# Nanobody variants against calcineurin B homologous protein 3

The surface this nanobody covers on calcineurin B homologous protein 3, from Laurasiatheria, is mostly helical. Aliphatic and aromatic side chains make up much of it, along with a few charged residues and a histidine-bearing loop.

Target sequence: MGAAHSASEEVRELVGKTGFSSDQIEQLHRRFKQLSGDQPTIRKENFNNVPDLELNPIRSKIVRAFFDNRNLRKGSSGLADEINFEDFLTIMSYFRPIDTTMDEEQVQLCRKEKLRFLFHMYDSDSDGRITLEEYRNVVEELLSGNPHIEKESARSIADGAMMEAASVCVGQMEPDQVYEGITFDDFLKIWQGIDIETKMHVRFLNMETIALCH

Starting nanobody sequence: QVQLVESGGGVVQPGRSLRLSCAASGFTGRVILEGWYRQAPGKQRELVASIVVSNGLTNYADSVKGRFTISRDNSKNTMYLQMNSLKPEDTAVYYCARLTIDGLAVFGAEFYWGQGTQVTVSS

Structure prediction before any mutation:
């Protein structure tokens, strides 16, 4: 077993695990080396040099999600300090388009994986629920980056969005039940009928890294 | 096609009133905020009035508080700005705007702007 044979087998395994083609893996590996500065791993600080993310209103959530152990299929909770190339490919696989050759079962699985990735961006304390406060904080963060929204107004607008989200979810509850936050099942219902592939793609399309997944 | 169309602008004397309308069409995302902004020559675009769609909470610039009233007609997908006691410093191009959000804000909030309508207050 030579080194070249082992490298070829490693690529085949990555194709199977991630669904990327061998050519895409090669391109993503070059991008990984750019992001890491030719180091074996990427750290959060390496994303400070990605200009595409500077203008993305959810960039802090995206960056954090790259290091979230729940998204990396690791046995620990919390955030990793650094990610290797296989970890990077795992994250990038959530951005793959829904292929026209997929059957309905494959489409729904892919959609569910994308939604779980997005859910984890909101569920910062990893308790399986997005509290209304966590939701409000995300909306407020997005609004605070907009130059046309007064900082003093962002909280009031976010509170309104929070109350609307609560009204969507409360109809799922018994009359006397206390609302404890948005579960992943609630999240799926909120997103029902929304074309998540297009929405993720549009928001991330100008990012060089995300474009390589298509 | 997303479209916001303002109407109701014009030239008026100080102390008079105008009512601006903004008709919206083609929006597919959830609208969370509607508002009026204005831009005078040589100045940056500034908030005049806004309204949070879900609960009706309003916000007004200090310079227009008590004189301007924002309102909505959901059945006509139309927003209004009633401008009373107009002053020369209210002279500007007025833009209606919508802020939309998709899902639980995962993809962010986007502002959409109308083309603007001129309001000129002069004697």
């Amino acid at each position: 077993m030579g080194a070249a044979h082992s490298a070829s087998e490693e690529v085949r395994e990555l194709v199977g695990k991630t669904g990327f083609s061998s050519d895409q893996i090669e391109q993503l590996h070059r991008r990984f080396k750019q992001l890491s500065g030719d180091q074996p791993t990427i750290r959060k600080e390496n994303f400070n040099n990605v200009p595409d993310l500077e203008l993305n209103p959810i960039r802090s959530k995206i960056v954090r999600a790259f290091f979230d152990n729940r998204n990396l299929r690791k046995g620990s909770s919390g955030l990793a300090d650094e990610i290797n190339f296989e970890d990077f490919l795992t994250i990038m696989s959530y951005f793959r388009p829904i292929d026209t050759t997929m059957d309905e079962e494959q489409v729904q699985l892919c959609r569910k994986e994308k939604l779980r990735f997005l859910f984890h961006m909101y569920d910062s304390d990893s308790d399986g629920r997005i509290t209304l406060e966590e939701y409000r904080n995300v909306v407020e963060e997005l609004l605070s980056g907009n130059p046309h929204i007064e900082k003093e107004s962002a909280r009031s607008i976010a509170d309104g969005a929070m109350m609307e989200a609560a009204s969507v979810c409360v109809g799922q509850m018994e009359p006397d039940q206390v609302y404890e936050g948005i579960t992943f099942d609630d999240f799926l219902k909120i997103w029902q009928g929304i074309d998540i592939e297009t929405k993720m793609h549009v928001r991330f399309l100008n990012m060089e890294t995300i474009a390589l997944c298509h | 096609q997303v479209q916001l169309v303002e109407s109701g602008g014009g030239v008026v004397q100080p102390g008079r009133s105008l009512r601006l309308s903004c008709a919206a069409s083609g929006f597919t995302g959830r609208v969370i905020l509607e508002g009026w902004y204005r831009q005078a020559p040589g100045k940056q675009r500034e908030l005049v009035a806004s309204i949070v769609v879900s609960n009706g909470l309003t916000n007004y610039a200090d310079s227009v508080k008590g004189r301007f009233t924002i309102s909505r007609d959901n059945s006509k997908n139309t927003m209004y700005l009633q401008m009373n006691s107009l002053k020369p410093e209210d002279t500007a191009v007025y833009y209606c705007a919508r802020l939309t959000i998709d899902g639980l804000a995962v993809f962010g909030a986007e502002f959409y702007w109308g083309q603007g309508t001129q309001v000129t207050v002069s004697s």

Every structure and binding effect described here is calculated, not measured. Numbering is sequential along each chain and follows no antibody scheme.

At the start, the binder's CDR1 and CDR2 lie against the target helix carrying Ile157 and Glu164, its framework meets target His148, and CDR3 reaches toward target Tyr122 and Lys199. Each variant is compared with the parent sequence, the best design up to that point.

## Leu104→Lys

Predicted affinity falls with Leu104→Lys in CDR3. The leucine sits among target Tyr122, Tyr135, Ile182, Phe187 and Ile190, where burying a charge would probably be costly. The lysine variant cannot be placed reliably, so its contacts are unknown.

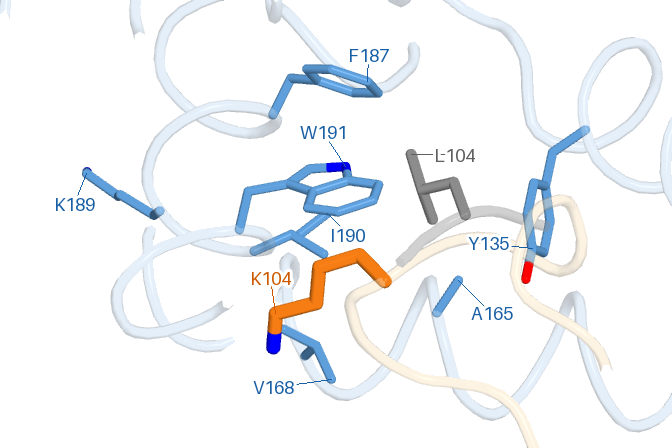
Leu104→Lys is overlaid on the parent's pose near target Tyr135, Phe187 and Ile190, with the old side chain gray, the new one orange and target residues blue. In every panel, a dashed line is a polar contact in that particular model; the discussion ignores those that don't recur across predictions.

## Ile32→Arg

With Ile32→Arg in CDR1, the modelled interaction gets much stronger. Isoleucine touches target Ile157; arginine keeps that contact, adds Ala161 and forms a salt bridge with Glu164. Its long stem and charged tip seem to suit a helix with nonpolar and acidic residues side by side. This variant becomes the parent sequence.

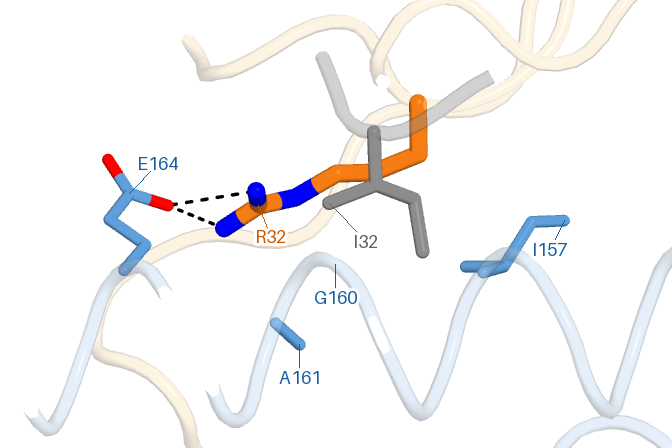
Ile32→Arg is shown with target Ile157, Ala161 and Glu164.

## Asn55→Asp

The CDR2 replacement Asn55→Asp is predicted to be tolerated, without gain. Both side chains hydrogen-bond to target Ser156, so the added charge appears to matter little. The parent keeps asparagine.

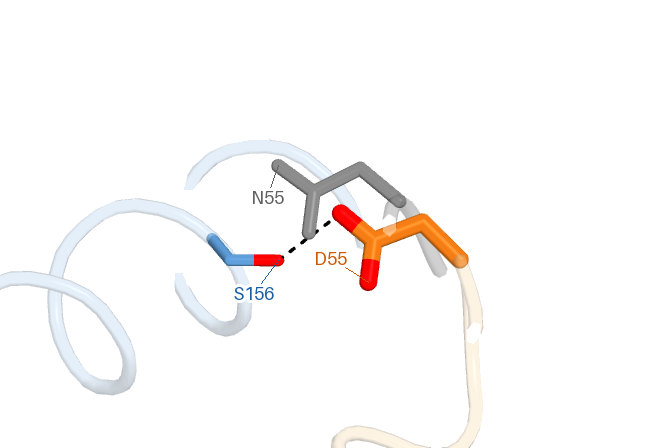
Asn55→Asp appears beside target Ser156.

## Val52→Ser

The calculation disfavors Val52→Ser, also in CDR2. Valine rests against target Ser153, Ser156 and Ile157, whereas serine offers only a hydrogen bond to Ser156. That bond, formed in competition with water, probably cannot repay the lost packing.

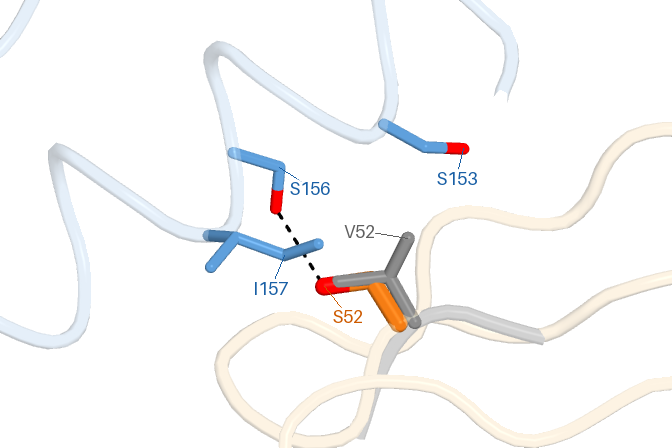
Val52→Ser is drawn with target Ser153, Ser156 and Ile157.

## Ala109→Glu

Ala109→Glu in CDR3 leaves predicted affinity about level. A nonpolar contact with target Leu142 gives way to a hydrogen bond with Asn146, while binder Val106 loses its backbone hydrogen bond to target Tyr122. The changes may offset each other, and alanine stays.

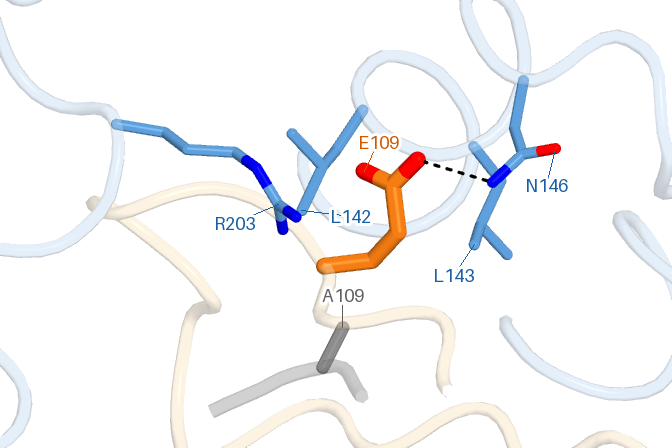
Target Leu142, Leu143 and Asn146 are shown around Ala109→Glu.

## Arg30→Lys

The modelled interaction is essentially unchanged by Arg30→Lys in CDR1. Either residue forms a salt bridge with target Glu164, suggesting that the shape of the positive group is unimportant here. Arginine is retained.

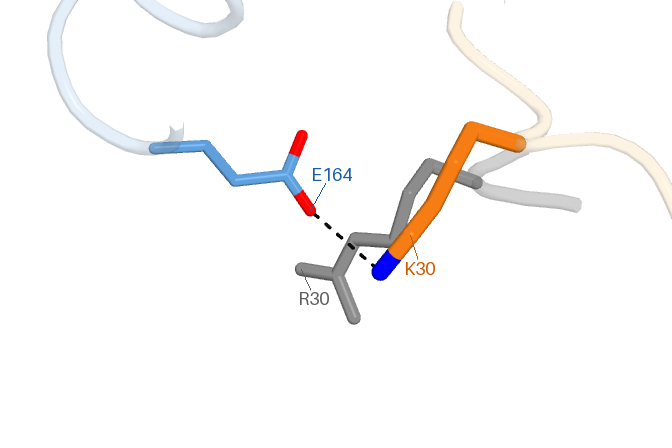
Arg30→Lys is pictured with target Glu164.

## Phe107→Arg

In CDR3, Phe107→Arg is predicted to be damaging. The ring contacts target Ile58, Leu118, Met121, Lys199, Arg203 and Phe204. Arginine keeps only Arg203, bringing like charges together. Both repulsion and lost nonpolar contact may contribute.

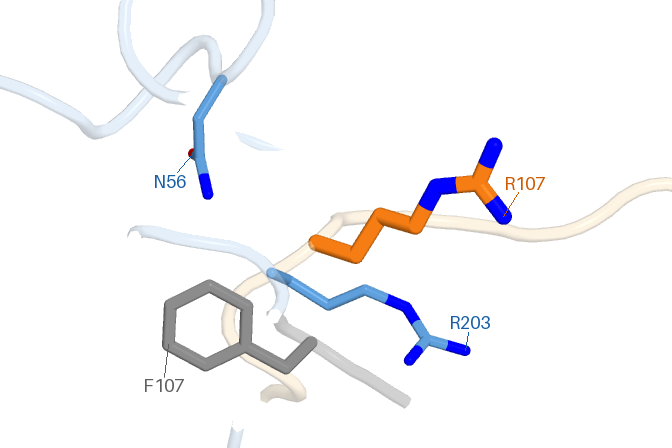
Phe107→Arg is shown near target Asn56 and Arg203, with the parent overlaid on the variant's pose.

## Phe107→Val

Predicted affinity holds steady with Phe107→Val. The smaller side chain loses target Ile58, Leu118 and Met121 but still touches Lys199, Arg203 and Phe204. Nonpolar character therefore seems more important here than an aromatic ring. The parent keeps phenylalanine.

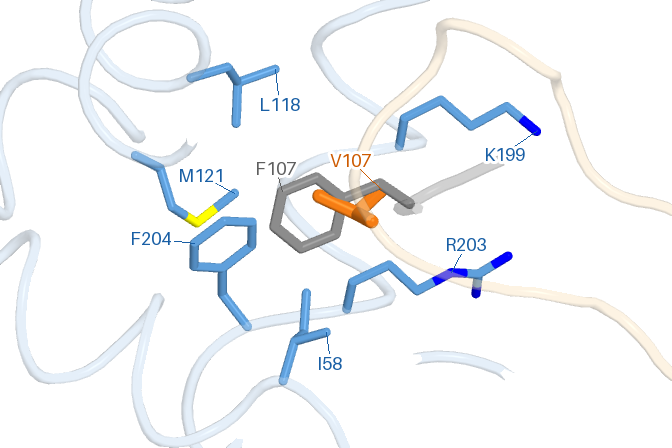
Phe107→Val appears with target Ile58, Leu118, Met121, Lys199, Arg203 and Phe204.

## Ala109→Tyr

The calculation neither favors nor disfavors Ala109→Tyr. Tyrosine preserves the contact with target Leu142, adds Leu143 and hydrogen-bonds to Asn146, while binder Glu110 loses a salt bridge to target Lys199. Extra local contacts need not improve the whole interface, and this replacement is not kept.

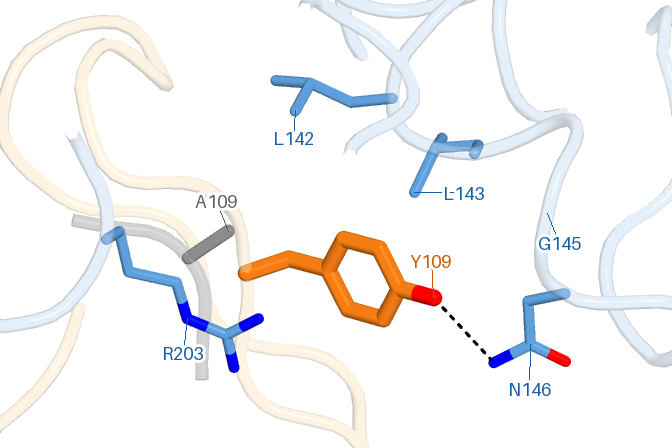
Ala109→Tyr is drawn beside target Leu142, Leu143 and Asn146.

## Ile101→Phe

Predicted affinity rises with Ile101→Phe in CDR3. Isoleucine only grazes target Val139 and Ile157, whereas phenylalanine settles against Ile157 and Ala161, plausibly filling spare room.

Nearby contacts shift as well: binder Leu33 reaches target Ile149 and binder Leu104 reaches target Ala161, while binder Val106 lets go of target Tyr122. The parent sequence now carries both Arg32 and Phe101.

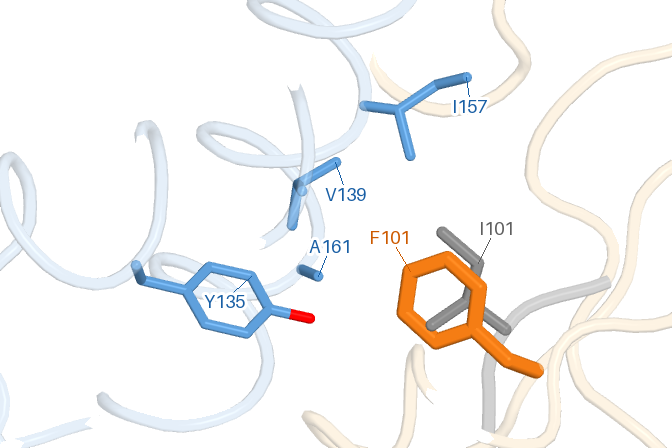
Ile101→Phe is shown among target Tyr135, Val139, Ile157 and Ala161.

## Phe107→Tyr

The modelled interaction gets weaker with Phe107→Tyr. In the current parent, phenylalanine lies against target Ile58, Leu118, Met121, Tyr122 and Val138, and its backbone hydrogen-bonds to Arg203. Tyrosine keeps most of this packing and adds Val202, but loses Leu118 and the backbone bond. Its hydroxyl may fit poorly in these largely nonpolar surroundings.

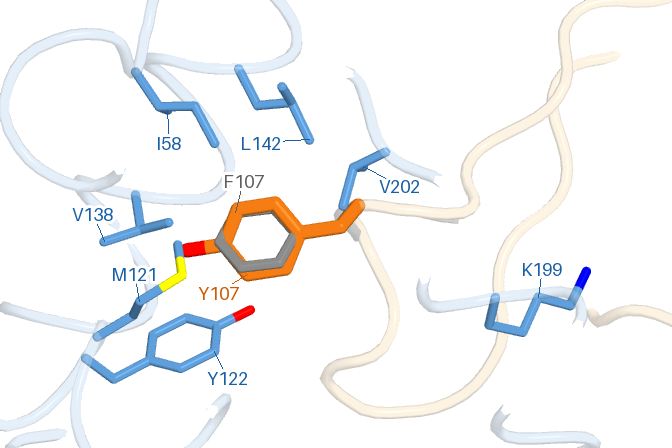
Target Ile58, Met121, Tyr122, Val138 and Val202 are drawn around Phe107→Tyr.

## Asp102→Tyr

Asp102→Tyr in CDR3 is predicted to be tolerated but brings no advantage. Both residues touch target Ile194, and tyrosine also reaches Lys199. Neighboring contacts are reshuffled, with binder Leu104 trading target Ala161 and Ala165 for Phe187. Aspartate remains in the parent.

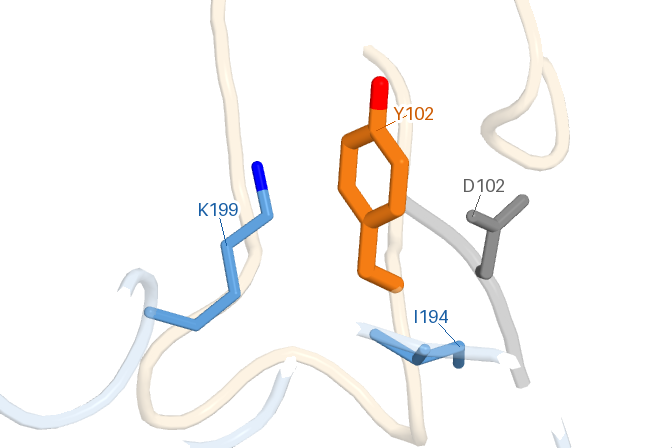
Asp102→Tyr is pictured with target Ile194 and Lys199.

## Leu99→Phe

Little happens to predicted affinity with Leu99→Phe in CDR3. The ring keeps the contact with target Leu143 and exchanges Ile149 for Ile157. One nonpolar contact apparently substitutes for another, and leucine stays.

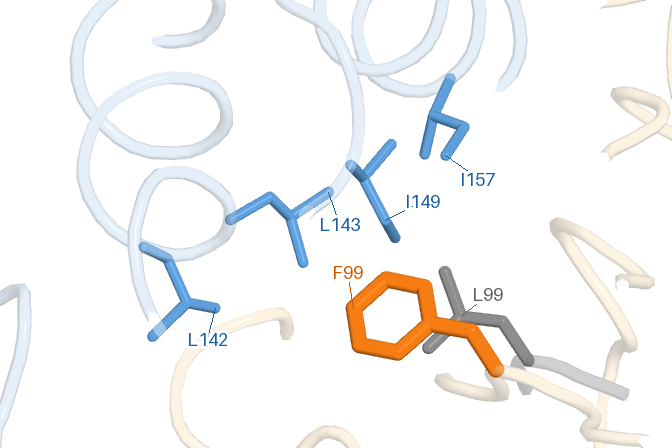
Leu99→Phe appears among target Leu143, Ile149 and Ile157.

## Arg32→Tyr

Arg32→Tyr in CDR1 is strongly disfavored by the calculation. Tyrosine still lies against target Ile157 and Ala161, but a neutral hydrogen bond to Glu164 replaces the salt bridge. Since the local packing survives, the lost charge is the likeliest cause, although contacts elsewhere also shift.

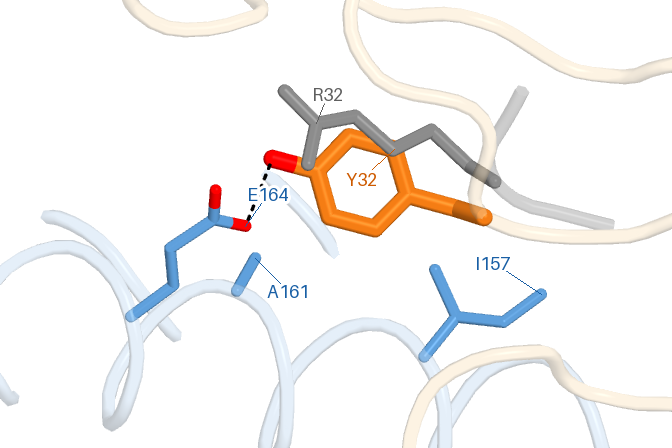
Arg32→Tyr is shown beside target Ile157, Ala161 and Glu164.

## Arg32→Ile

Predicted affinity falls sharply with Arg32→Ile, which restores the starting residue. Isoleucine retains target Ile157 but loses Ala161 and the salt bridge to Glu164. Arginine's predicted advantage thus holds with either isoleucine or phenylalanine at binder position 101, and the parent keeps it.

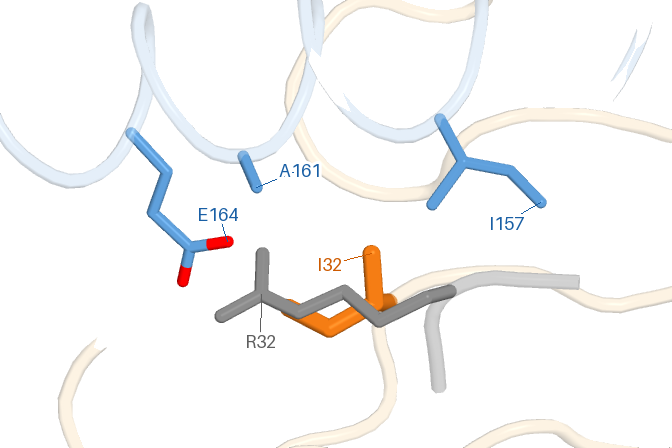
Target Ile157, Ala161 and Glu164 are drawn with Arg32→Ile.

## Leu33→Tyr

The CDR1 replacement Leu33→Tyr is neutral in the calculation. Tyrosine keeps target Ile149 and Ile157 and adds Ser153. Meanwhile, binder Asn59 loses its hydrogen bond to that serine and binder Arg32 loses contact with target Ile157, perhaps cancelling any benefit. Leucine is retained.

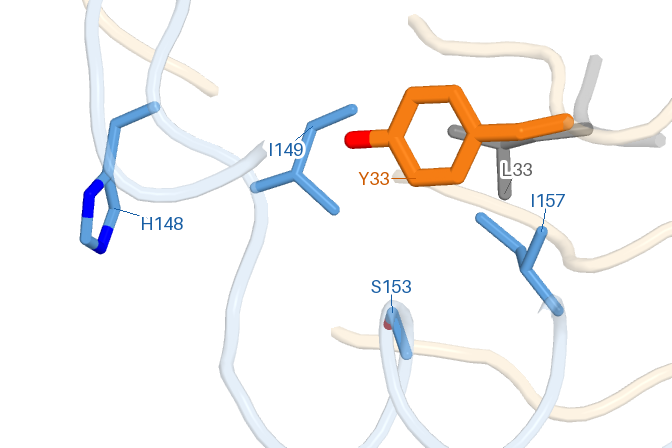
Leu33→Tyr is shown with target His148, Ile149, Ser153 and Ile157.

## What this target wants from a binder

The best design overall carries Ile32→Arg and Ile101→Phe. Its predicted affinity is far above that of the starting nanobody, and its interface is modelled with confidence.

Final nanobody sequence: QVQLVESGGGVVQPGRSLRLSCAASGFTGRVRLEGWYRQAPGKQRELVASIVVSNGLTNYADSVKGRFTISRDNSKNTMYLQMNSLKPEDTAVYYCARLTFDGLAVFGAEFYWGQGTQVTVSS

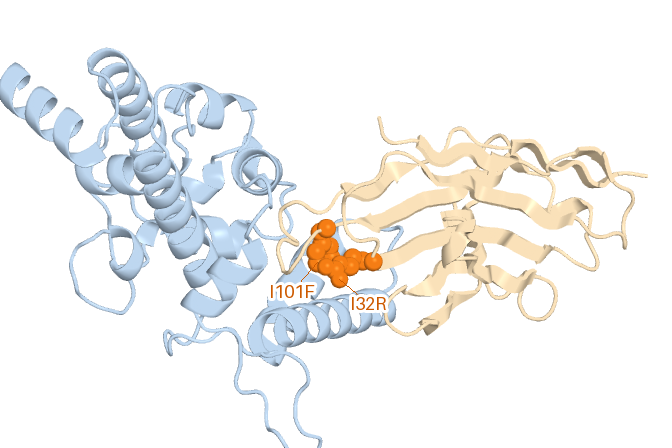
The final complex shows the target in pale blue and the binder in pale orange, with the side chains from Ile32→Arg and Ile101→Phe as orange spheres.

The predictions favor a binder that matches both the charge and the nonpolar surface of the target helix bearing Ile157, Ala161 and Glu164. Arginine at binder position 32 does both, phenylalanine at 101 adds packing, and valine at 52 covers the adjoining stretch. In CDR3, they also favor nonpolar residues at 104 and 107: leucine near target Tyr135 and Ile190, and phenylalanine near target Met121 and Tyr122. Valine at 107 does about as well in the parent where it is tested.

Binder positions 30, 33, 55, 99, 102 and 109 accept the alternatives tried without clear gain. Framework Tyr37 and Trp113 contact target His148, but their preferences are untested. The calculations argue most strongly against giving up the positive charge at binder position 32, and also against lysine at 104, serine at 52, and arginine or tyrosine at 107.